The target was a PIN domain-containing protein.

Target sequence: MYFLDTYAMIEYLRGNRKAEKIIENGDFCTSDYQLMELYYISLREQGENRAEEYFEAFAIAKVSIPERTLKNAMKMRLEFQNKGKNISYVDAIGYAYSLENGMEFVTGDAAFAGLGNVENISR

Starting nanobody (numbered sequentially along the chain): EVQLVESGGGLVQTGGSLRLSCTASGSLELFIALGWYRQVPGTQYELVAGINKAGRTKYEDSVKGRFTISRDNAKNTLYLQMNSLKPEDTGMYYCAGMRKRSVPISWGQGTQVTVSS

Predicted complex (target, then binder):
């Protein structure tokens, strides 16, 4: 099972073959936090009609993030920062949820390089 | 192009059951994710239940334990079994799905479910 960060969803929509292969069995999820970022980027770059379509496409795979997961994500973000790695709040949430649920976190951010539960789709 | 057509809606009393069907004009295997949405009058529509190509299911909290999503690829049909129905389940129910290489998602026309006291 894969948890998609915002970059992974965007790369899928752009036709990135690695992202397409990860998504092809439909065994993925994401959250409102990643969808919020997807909507903003799509709105800025392609307008409201397209942003609504992209949001709807991935909203079918949305999961709810427990409060405990949000708190754990912020603890993990601080641990990354203490190691000199700056990750976004949204990435920390996706990573924490992925760990807690035995999922692969799909991202393009090098800050996650070398972690066992991470599928990197950098360009 | 794949069309989705819902059926099985109707009027039922509180505590009753209904089974919704959604038939695809093509192969359900073209969908990487499928789901049932509902729109309660005066609200936005929401995902009630989803099933992915790998067979993993998910449910809105208010329907967990009462509703079951399933699919029959041989019949190209998605099902929603609705048990222990409540008046707050009243609404228009839509079948929808995400296909590989296709945006926007595909939507059916909807089927009305009405749960009386």
């Amino acid at each position: 099972m894969y948890f998609l960060d915002t970059y992974a969803m965007i790369e899928y929509l752009r036709g990135n073959r690695k992202a397409e292969k990860i998504i092809e069995n439909g065994d993925f999820c994401t959250s409102d936090y990643q969808l919020m970022e997807l909507y903003y980027i799509s709105l800025r770059e392609q307008g409201e009609n397209r942003a609504e379509e992209y949001f709807e496409a991935f909203a079918i795979a949305k999961v709810s993030i427990p409060e405990r997961t949000l708190k754990n994500a912020m603890k993990m973000r601080l641990e990354f920062q203490n190691k000199g790695k700056n990750i976004s709040y949204v990435d920390a949430i996706g990573y924490a949820y992925s760990l807690e649920n035995g999922m692969e976190f799909v991202t393009g951010d090098a800050a996650f390089a070398g972690l066992g539960n991470v599928e990197n789709i950098s360009r | 192009e794949v069309q989705l057509v819902e059926s099985g809606g109707g009027l039922v009393q509180t505590g009753g059951s209904l089974r919704l069907s959604c038939t695809a004009s093509g192969s359900l295997e073209l969908f990487i994710a499928l789901g049932w949405y509902r729109q309660v009058p005066g609200t936005q529509y929401e995902l009630v239940a989803g099933i992915n190509k790998a067979g993993r299911t998910k449910y809105e909290d208010s329907v967990k334990g009462r509703f079951t999503i399933s699919r029959d690829n041989a019949k190209n049909t998605l099902y929603l079994q609705m048990n222990s129905l409540k008046p707050e389940d009243t609404g228009m129910y839509y079948c929808a799905g995400m296909r590989k290489r296709s945006v926007p998602i595909s939507w059916g026309q909807g089927t009305q479910v009405t749960v009386s006291s």

All the structures and binding effects here came from computation rather than experiment.

The first mutant was I32T, in CDR1, where the binder's Ile32 rested against target Phe28. As far as predicted binding went, I32T was strongly detrimental. No reliable bound structure emerged, so there were no new contacts to inspect. Threonine is smaller and more polar than isoleucine, and probably made a poorer partner for the aromatic ring.

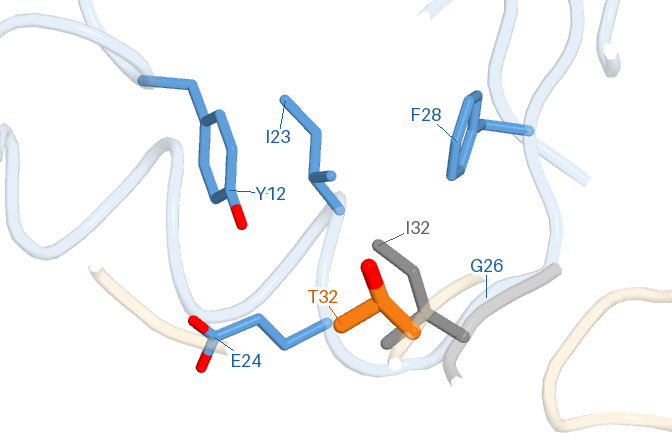
I32T beside target Ile23 and Phe28, with the old side chain in gray, the new one in orange and target residues in blue. Throughout, dashed lines are the polar contacts of just the one model drawn; only those that persist from model to model count as bonds in the text.

V103P changed a CDR3 valine that lay against target Glu53 and Tyr54. This mutant was predicted to bind more avidly than the starting nanobody, and it became the working design. Pro103 kept only the Glu53 contact, but binder Ile32 reached target Ile23, and framework Tyr37 hydrogen-bonded to the backbone of target Glu56. CDR2 lost its hold on target Asn25. Since proline restricts the backbone, it may have helped by settling CDR3 into a suitable shape.

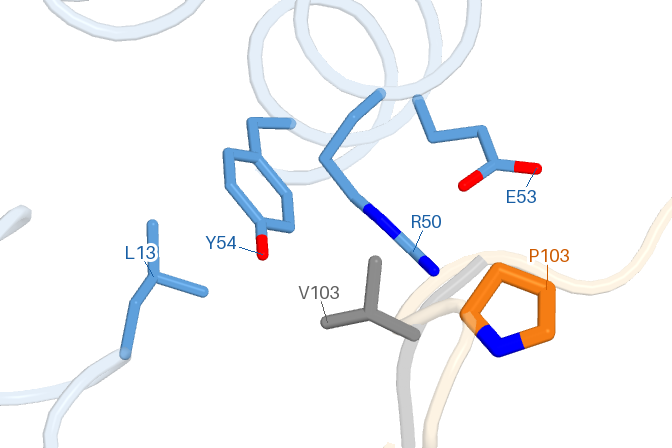
V103P with target Glu53 and Tyr54.

P104T replaced the neighboring CDR3 proline, which touched target Leu13, Tyr54 and Ala57. Swapping it in was expected to leave an equally good binder, and it was not kept. Thr104 contacted target Glu53 instead, while binder Pro103 took over target Leu13, so the loop seemed able to compensate by redistributing its contacts.

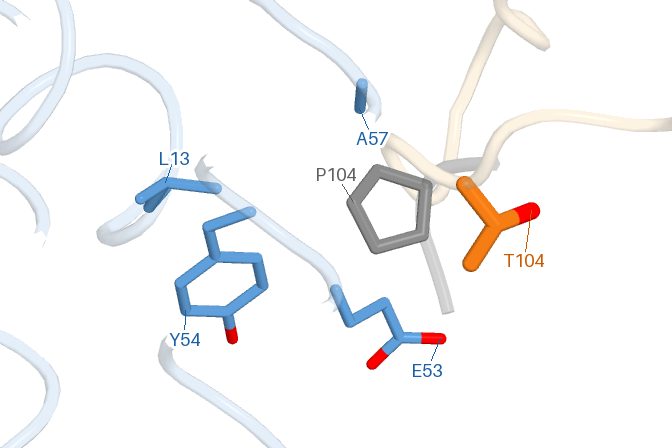
P104T among target Leu13, Glu53, Tyr54 and Ala57.

I105H altered the CDR3 isoleucine lying across Glu53, Glu56 and Ala57 of a target helix. For modelled binding, the mutation was detrimental. His105 only grazed those residues, and the salt bridge from binder Lys100 to target Glu24 disappeared. A flat, polar ring probably fitted less well than an aliphatic side chain against the alanine and the glutamates' methylene groups.

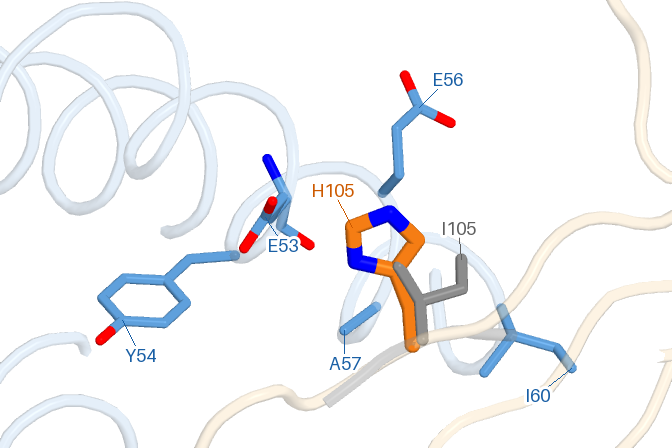
I105H next to target Glu53, Glu56 and Ala57.

M98H+K100V+P104M changed CDR3 more broadly. Met98 had nestled among target Tyr12, Phe28, Ala57 and Phe58, Lys100 had formed salt bridges with target Glu20 and Glu24, and Pro104 had met target Leu13, Tyr54 and Ala57. The mutant was predicted to bind less avidly than the working design. His98 left the aromatic cluster for target Ile60 and the Glu56 backbone, Val100 engaged target Tyr12, and Met104 lay along target Glu53, Tyr54 and Ala57. Losing the aromatic contacts or the charge pairing could have hurt, but no single mutation could be blamed.

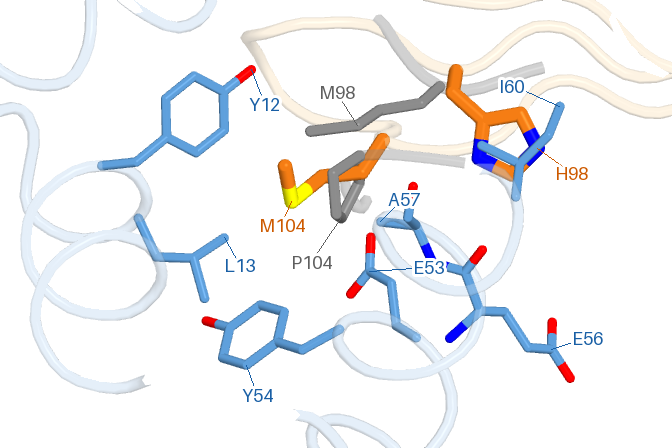
M98H and P104M with target Tyr12, Glu53, Tyr54, Ala57 and Ile60.

G97Q added a side chain at the base of CDR3, where glycine had only brushed target Ile60. The swap was expected to leave a far weaker binder. No convincing complex was obtained. Glutamine may have been too large for the space, or the loop may have needed glycine's backbone freedom.

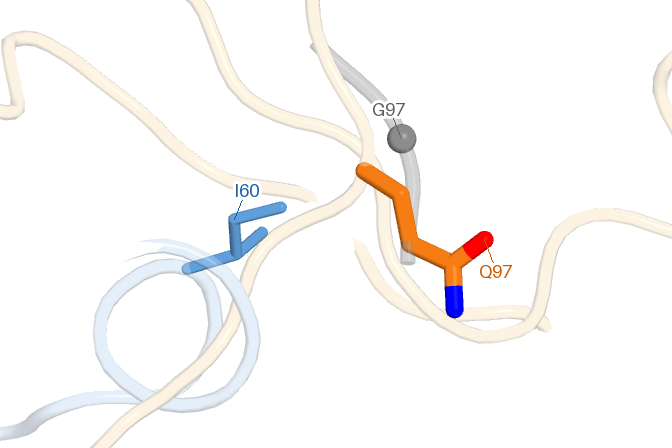
G97Q laid onto the earlier design's pose, near target Ile60.

K58N shortened a CDR2 lysine that leaned on target Val63. In terms of predicted binding, it was highly beneficial, and it joined V103P in the working design. Asn58 hydrogen-bonded to the backbone of target Ile60. Lysine had made such a bond in several earlier models, so the bond alone did not explain the gain. A short, neutral amide plausibly formed it at a lower cost in lost flexibility and shed water.

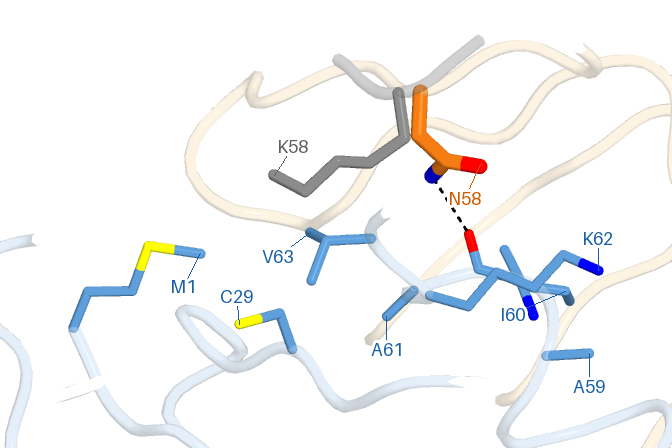
K58N alongside target Ile60, Ala61, Lys62 and Val63.

I51R put a charge into CDR2, at an isoleucine that had only marginal contact with target Ile60. The mutant was predicted to bind about as well as the working design and was set aside. Arg51 was just as peripheral, which probably explained why so large a chemical change mattered so little.

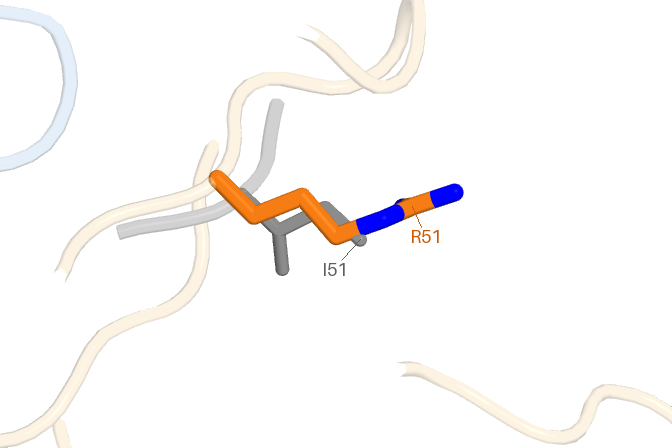
I51R, with no target residue close enough to be drawn.

I32T+I51F+N52R combined mutations in CDR1 and CDR2. Ile32 had touched target Ile23, Glu24 and Phe28, Ile51 had skimmed target Ile60, and Asn52 had hydrogen-bonded to the backbone of target Gly26. Together the swaps were expected to leave a weaker binder. Thr32 retained target Ile23 and Phe28, Phe51 made no lasting contact, and Arg52 bonded to the target's Phe28 backbone while lying against Gly26 and Ala61. Binder Ala54 and Arg56 no longer rested on target Asp27. I32T was a reasonable suspect given its result alone, though its share here was unknown.

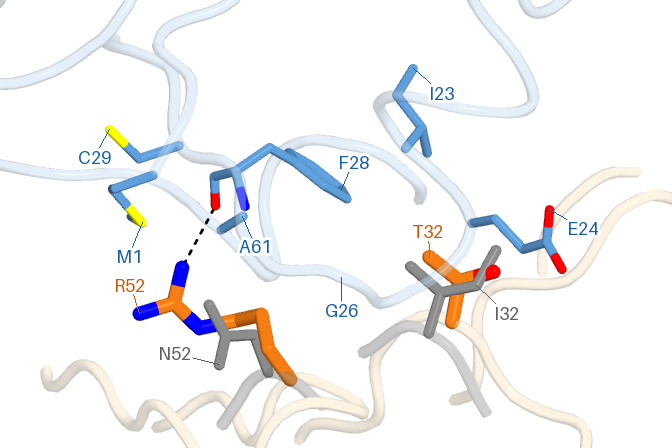
I32T and N52R near target Ile23, Gly26, Phe28 and Ala61.

I32L+N52T+R101S changed the same Ile32 and Asn52, along with Arg101 in CDR3. That arginine had contacted target Tyr12, Leu13 and Gly15 and formed a salt bridge with target Glu20. As far as computed binding went, the combination was beneficial, and all three mutations entered the working design. Leu32 added target Tyr12 to the isoleucine's contacts, and Thr52 kept the bond to target Gly26 while touching Ala61. Ser101 had no consistent partner, but binder Lys100 paired with target Glu20, perhaps covering for the arginine. This mutant alone could not show which mutation mattered.

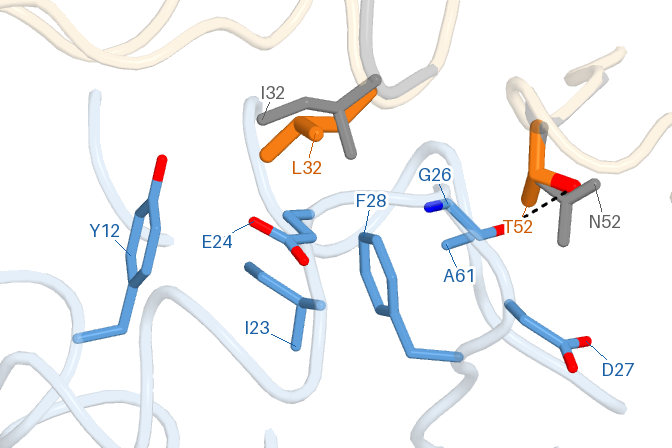
I32L and N52T with target Tyr12, Ile23, Gly26, Phe28 and Ala61.

L32Y enlarged the new CDR1 leucine, which sat against target Tyr12, Ile23, Glu24 and Phe28. The mutant was expected to bind about as avidly as the working design, so leucine stayed. Tyr32 touched the same residues, suggesting that this largely hydrophobic patch had room for a ring but gained nothing from one. The salt bridge between binder Arg56 and target Asp27 vanished without an evident penalty.

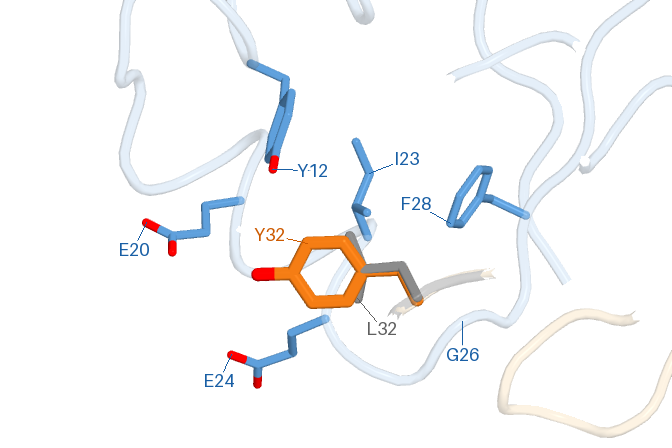
L32Y among target Tyr12, Ile23, Glu24 and Phe28.

A96V added bulk at the start of CDR3, where alanine scarcely reached target Ile60. Swapping it in left an equally good binder in the predictions, and it was not carried forward. Val96 did make firmer contact with Ile60, while binder Arg56 again lost its salt bridge. The extra hydrophobic contact was apparently either too small to matter or offset elsewhere.

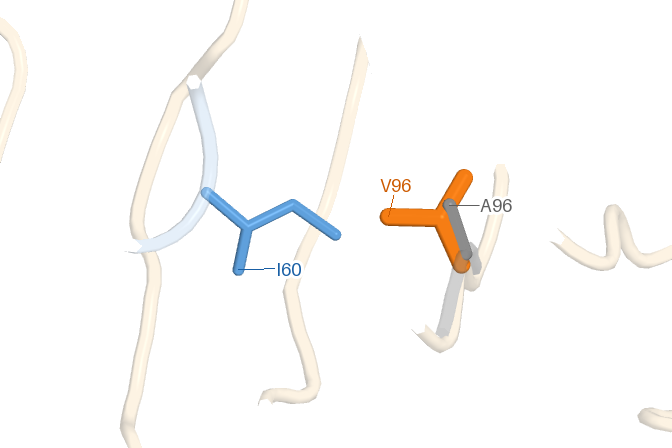
A96V beside target Ile60.

T52L+M98I+I105V spanned CDR2 and CDR3. Thr52 had bonded to the target's Gly26 backbone, Met98 had contacted target Tyr12, Phe28, Ala57 and Phe58, and Ile105 had covered target Glu53, Glu56 and Ala57. For predicted binding, the set was severely detrimental. Leu52 touched target Phe28, Ile60 and Ala61 but lacked the hydrogen bond, Ile98 missed target Phe28, and Val105 kept only target Glu53. The CDR3 mutations looked conservative, yet both shortened a side chain's reach, and these losses may have added up.

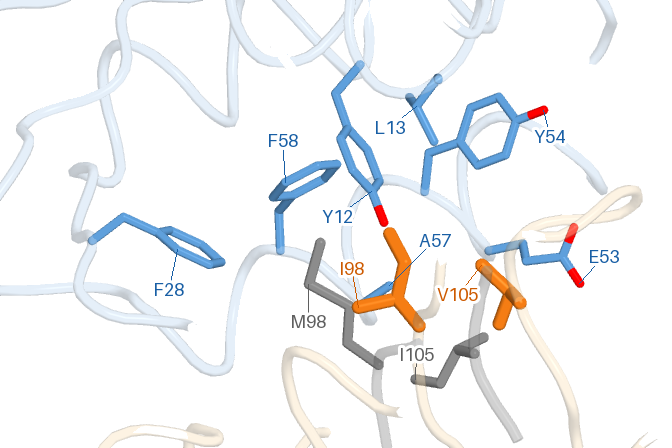
M98I and I105V with target Tyr12, Phe28, Glu53, Ala57 and Phe58.

L32I restored the original CDR1 residue in place of the leucine touching target Tyr12, Ile23, Glu24 and Phe28. This mutant was computed to bind about as well as the working design, which kept leucine. Ile32 gave up target Tyr12 and held the rest. The reversion suggested that the earlier gain from I32L+N52T+R101S owed more to N52T, R101S or both than to the leucine.

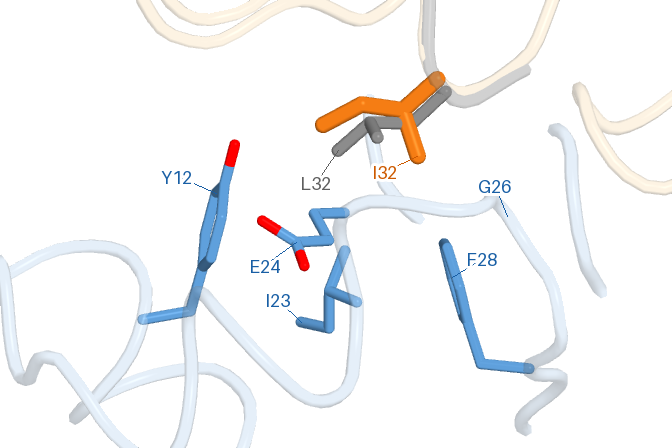
L32I next to target Tyr12, Ile23, Glu24 and Phe28.

R56W replaced the CDR2 arginine that lay against target Met1 and formed a salt bridge with target Asp27. The exchange was predicted to leave a weaker binder. Trp56 spread over target Met1, Asp27, Cys29 and Val63, but binder Thr52 traded its bond to the Gly26 backbone for one to Asp27. Binder Leu32 also lost target Ile23, and binder Tyr37 no longer rested on target Glu56. Since the salt bridge had seemed dispensable in other mutants, the likelier problem was the bulky ring disturbing the fit elsewhere.

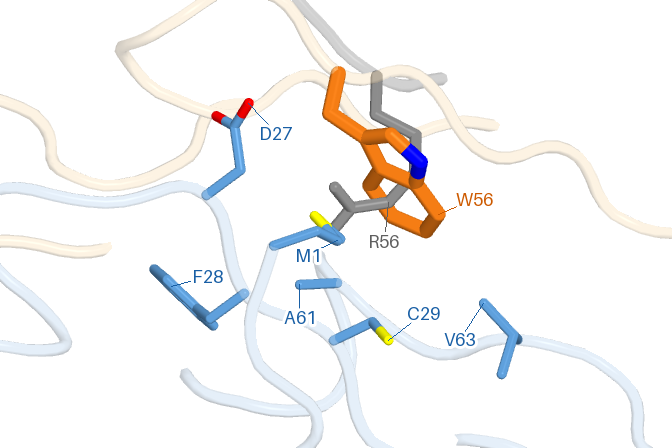
R56W with target Met1, Asp27, Cys29 and Val63.

K53S+M98L+P104T changed CDR2 Lys53, which touched target Asn25, and two CDR3 residues: Met98 in the target's aromatic cluster and Pro104 against target Leu13, Tyr54 and Ala57. As far as modelled binding went, this was strongly detrimental. Ser53 and Thr104 had no persistent contacts, and Leu98 reached only target Ala57. Binder Asn58 lost its bond to target Ile60, and binder Lys100 its pairing with target Glu20. P104T alone had been neutral in an earlier background, so the lost aromatic contacts were a plausible cause, although M98L was never tested separately.

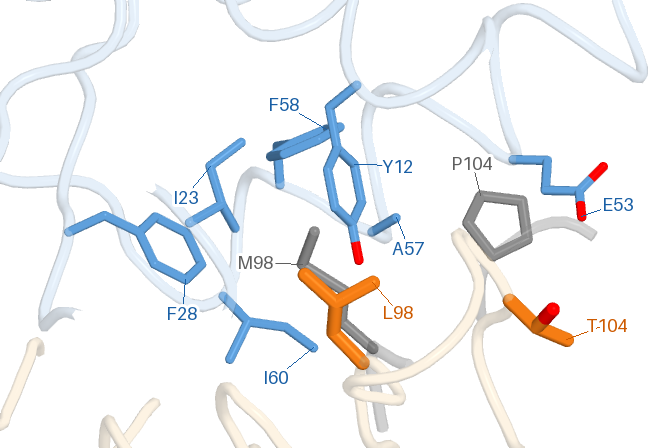
M98L and P104T near target Tyr12, Phe28, Glu53, Ala57 and Phe58.

The best design overall carried I32L+N52T+K58N+R101S+V103P. It was predicted to bind far better than the starting nanobody, with a confidently modelled interface.

Final sequence: EVQLVESGGGLVQTGGSLRLSCTASGSLELFLALGWYRQVPGTQYELVAGITKAGRTNYEDSVKGRFTISRDNAKNTLYLQMNSLKPEDTGMYYCAGMRKSSPPISWGQGTQVTVSS

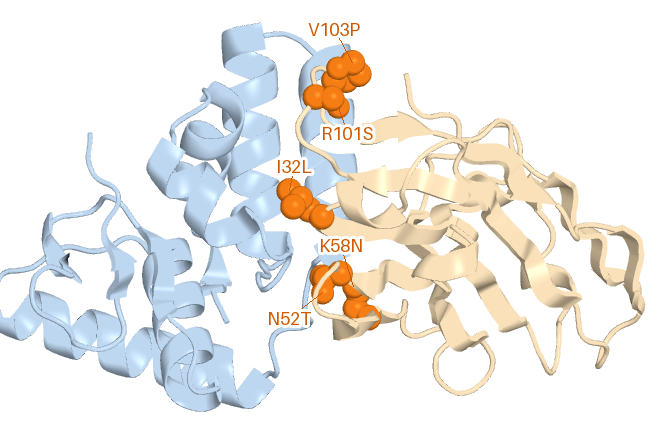
The whole final complex, with the target in pale blue, the binder in pale orange and side chains that differ from the start as orange spheres.

The predictions favored a binder that covered the target's hydrophobic patches and offered short polar side chains to its exposed backbone. In CDR2, that meant asparagine at 58 for the target's Ile60 backbone, the clearest single gain, and a small hydrogen-bonding residue such as threonine at 52 for target Gly26. In CDR1, position 32 needed a sizeable hydrophobic side chain against target Ile23 and Phe28, with leucine, isoleucine and tyrosine serving about equally.

In CDR3, the predictions favored glycine at 97, proline at 103 and isoleucine at 105 along the target helix. Methionine at 98 reached the cluster of target Tyr12, Phe28 and Phe58 better than any replacement, though those were only tried in combinations. Framework Tyr37, Leu47 and Trp107 supported the interface around target Glu56 and Ile60, while binder positions 51, 96 and 104 tolerated the single mutations tried. The things to avoid were threonine at 32, histidine at 105, glutamine at 97 and tryptophan at 56, where touching more of the target did not translate into better predicted binding.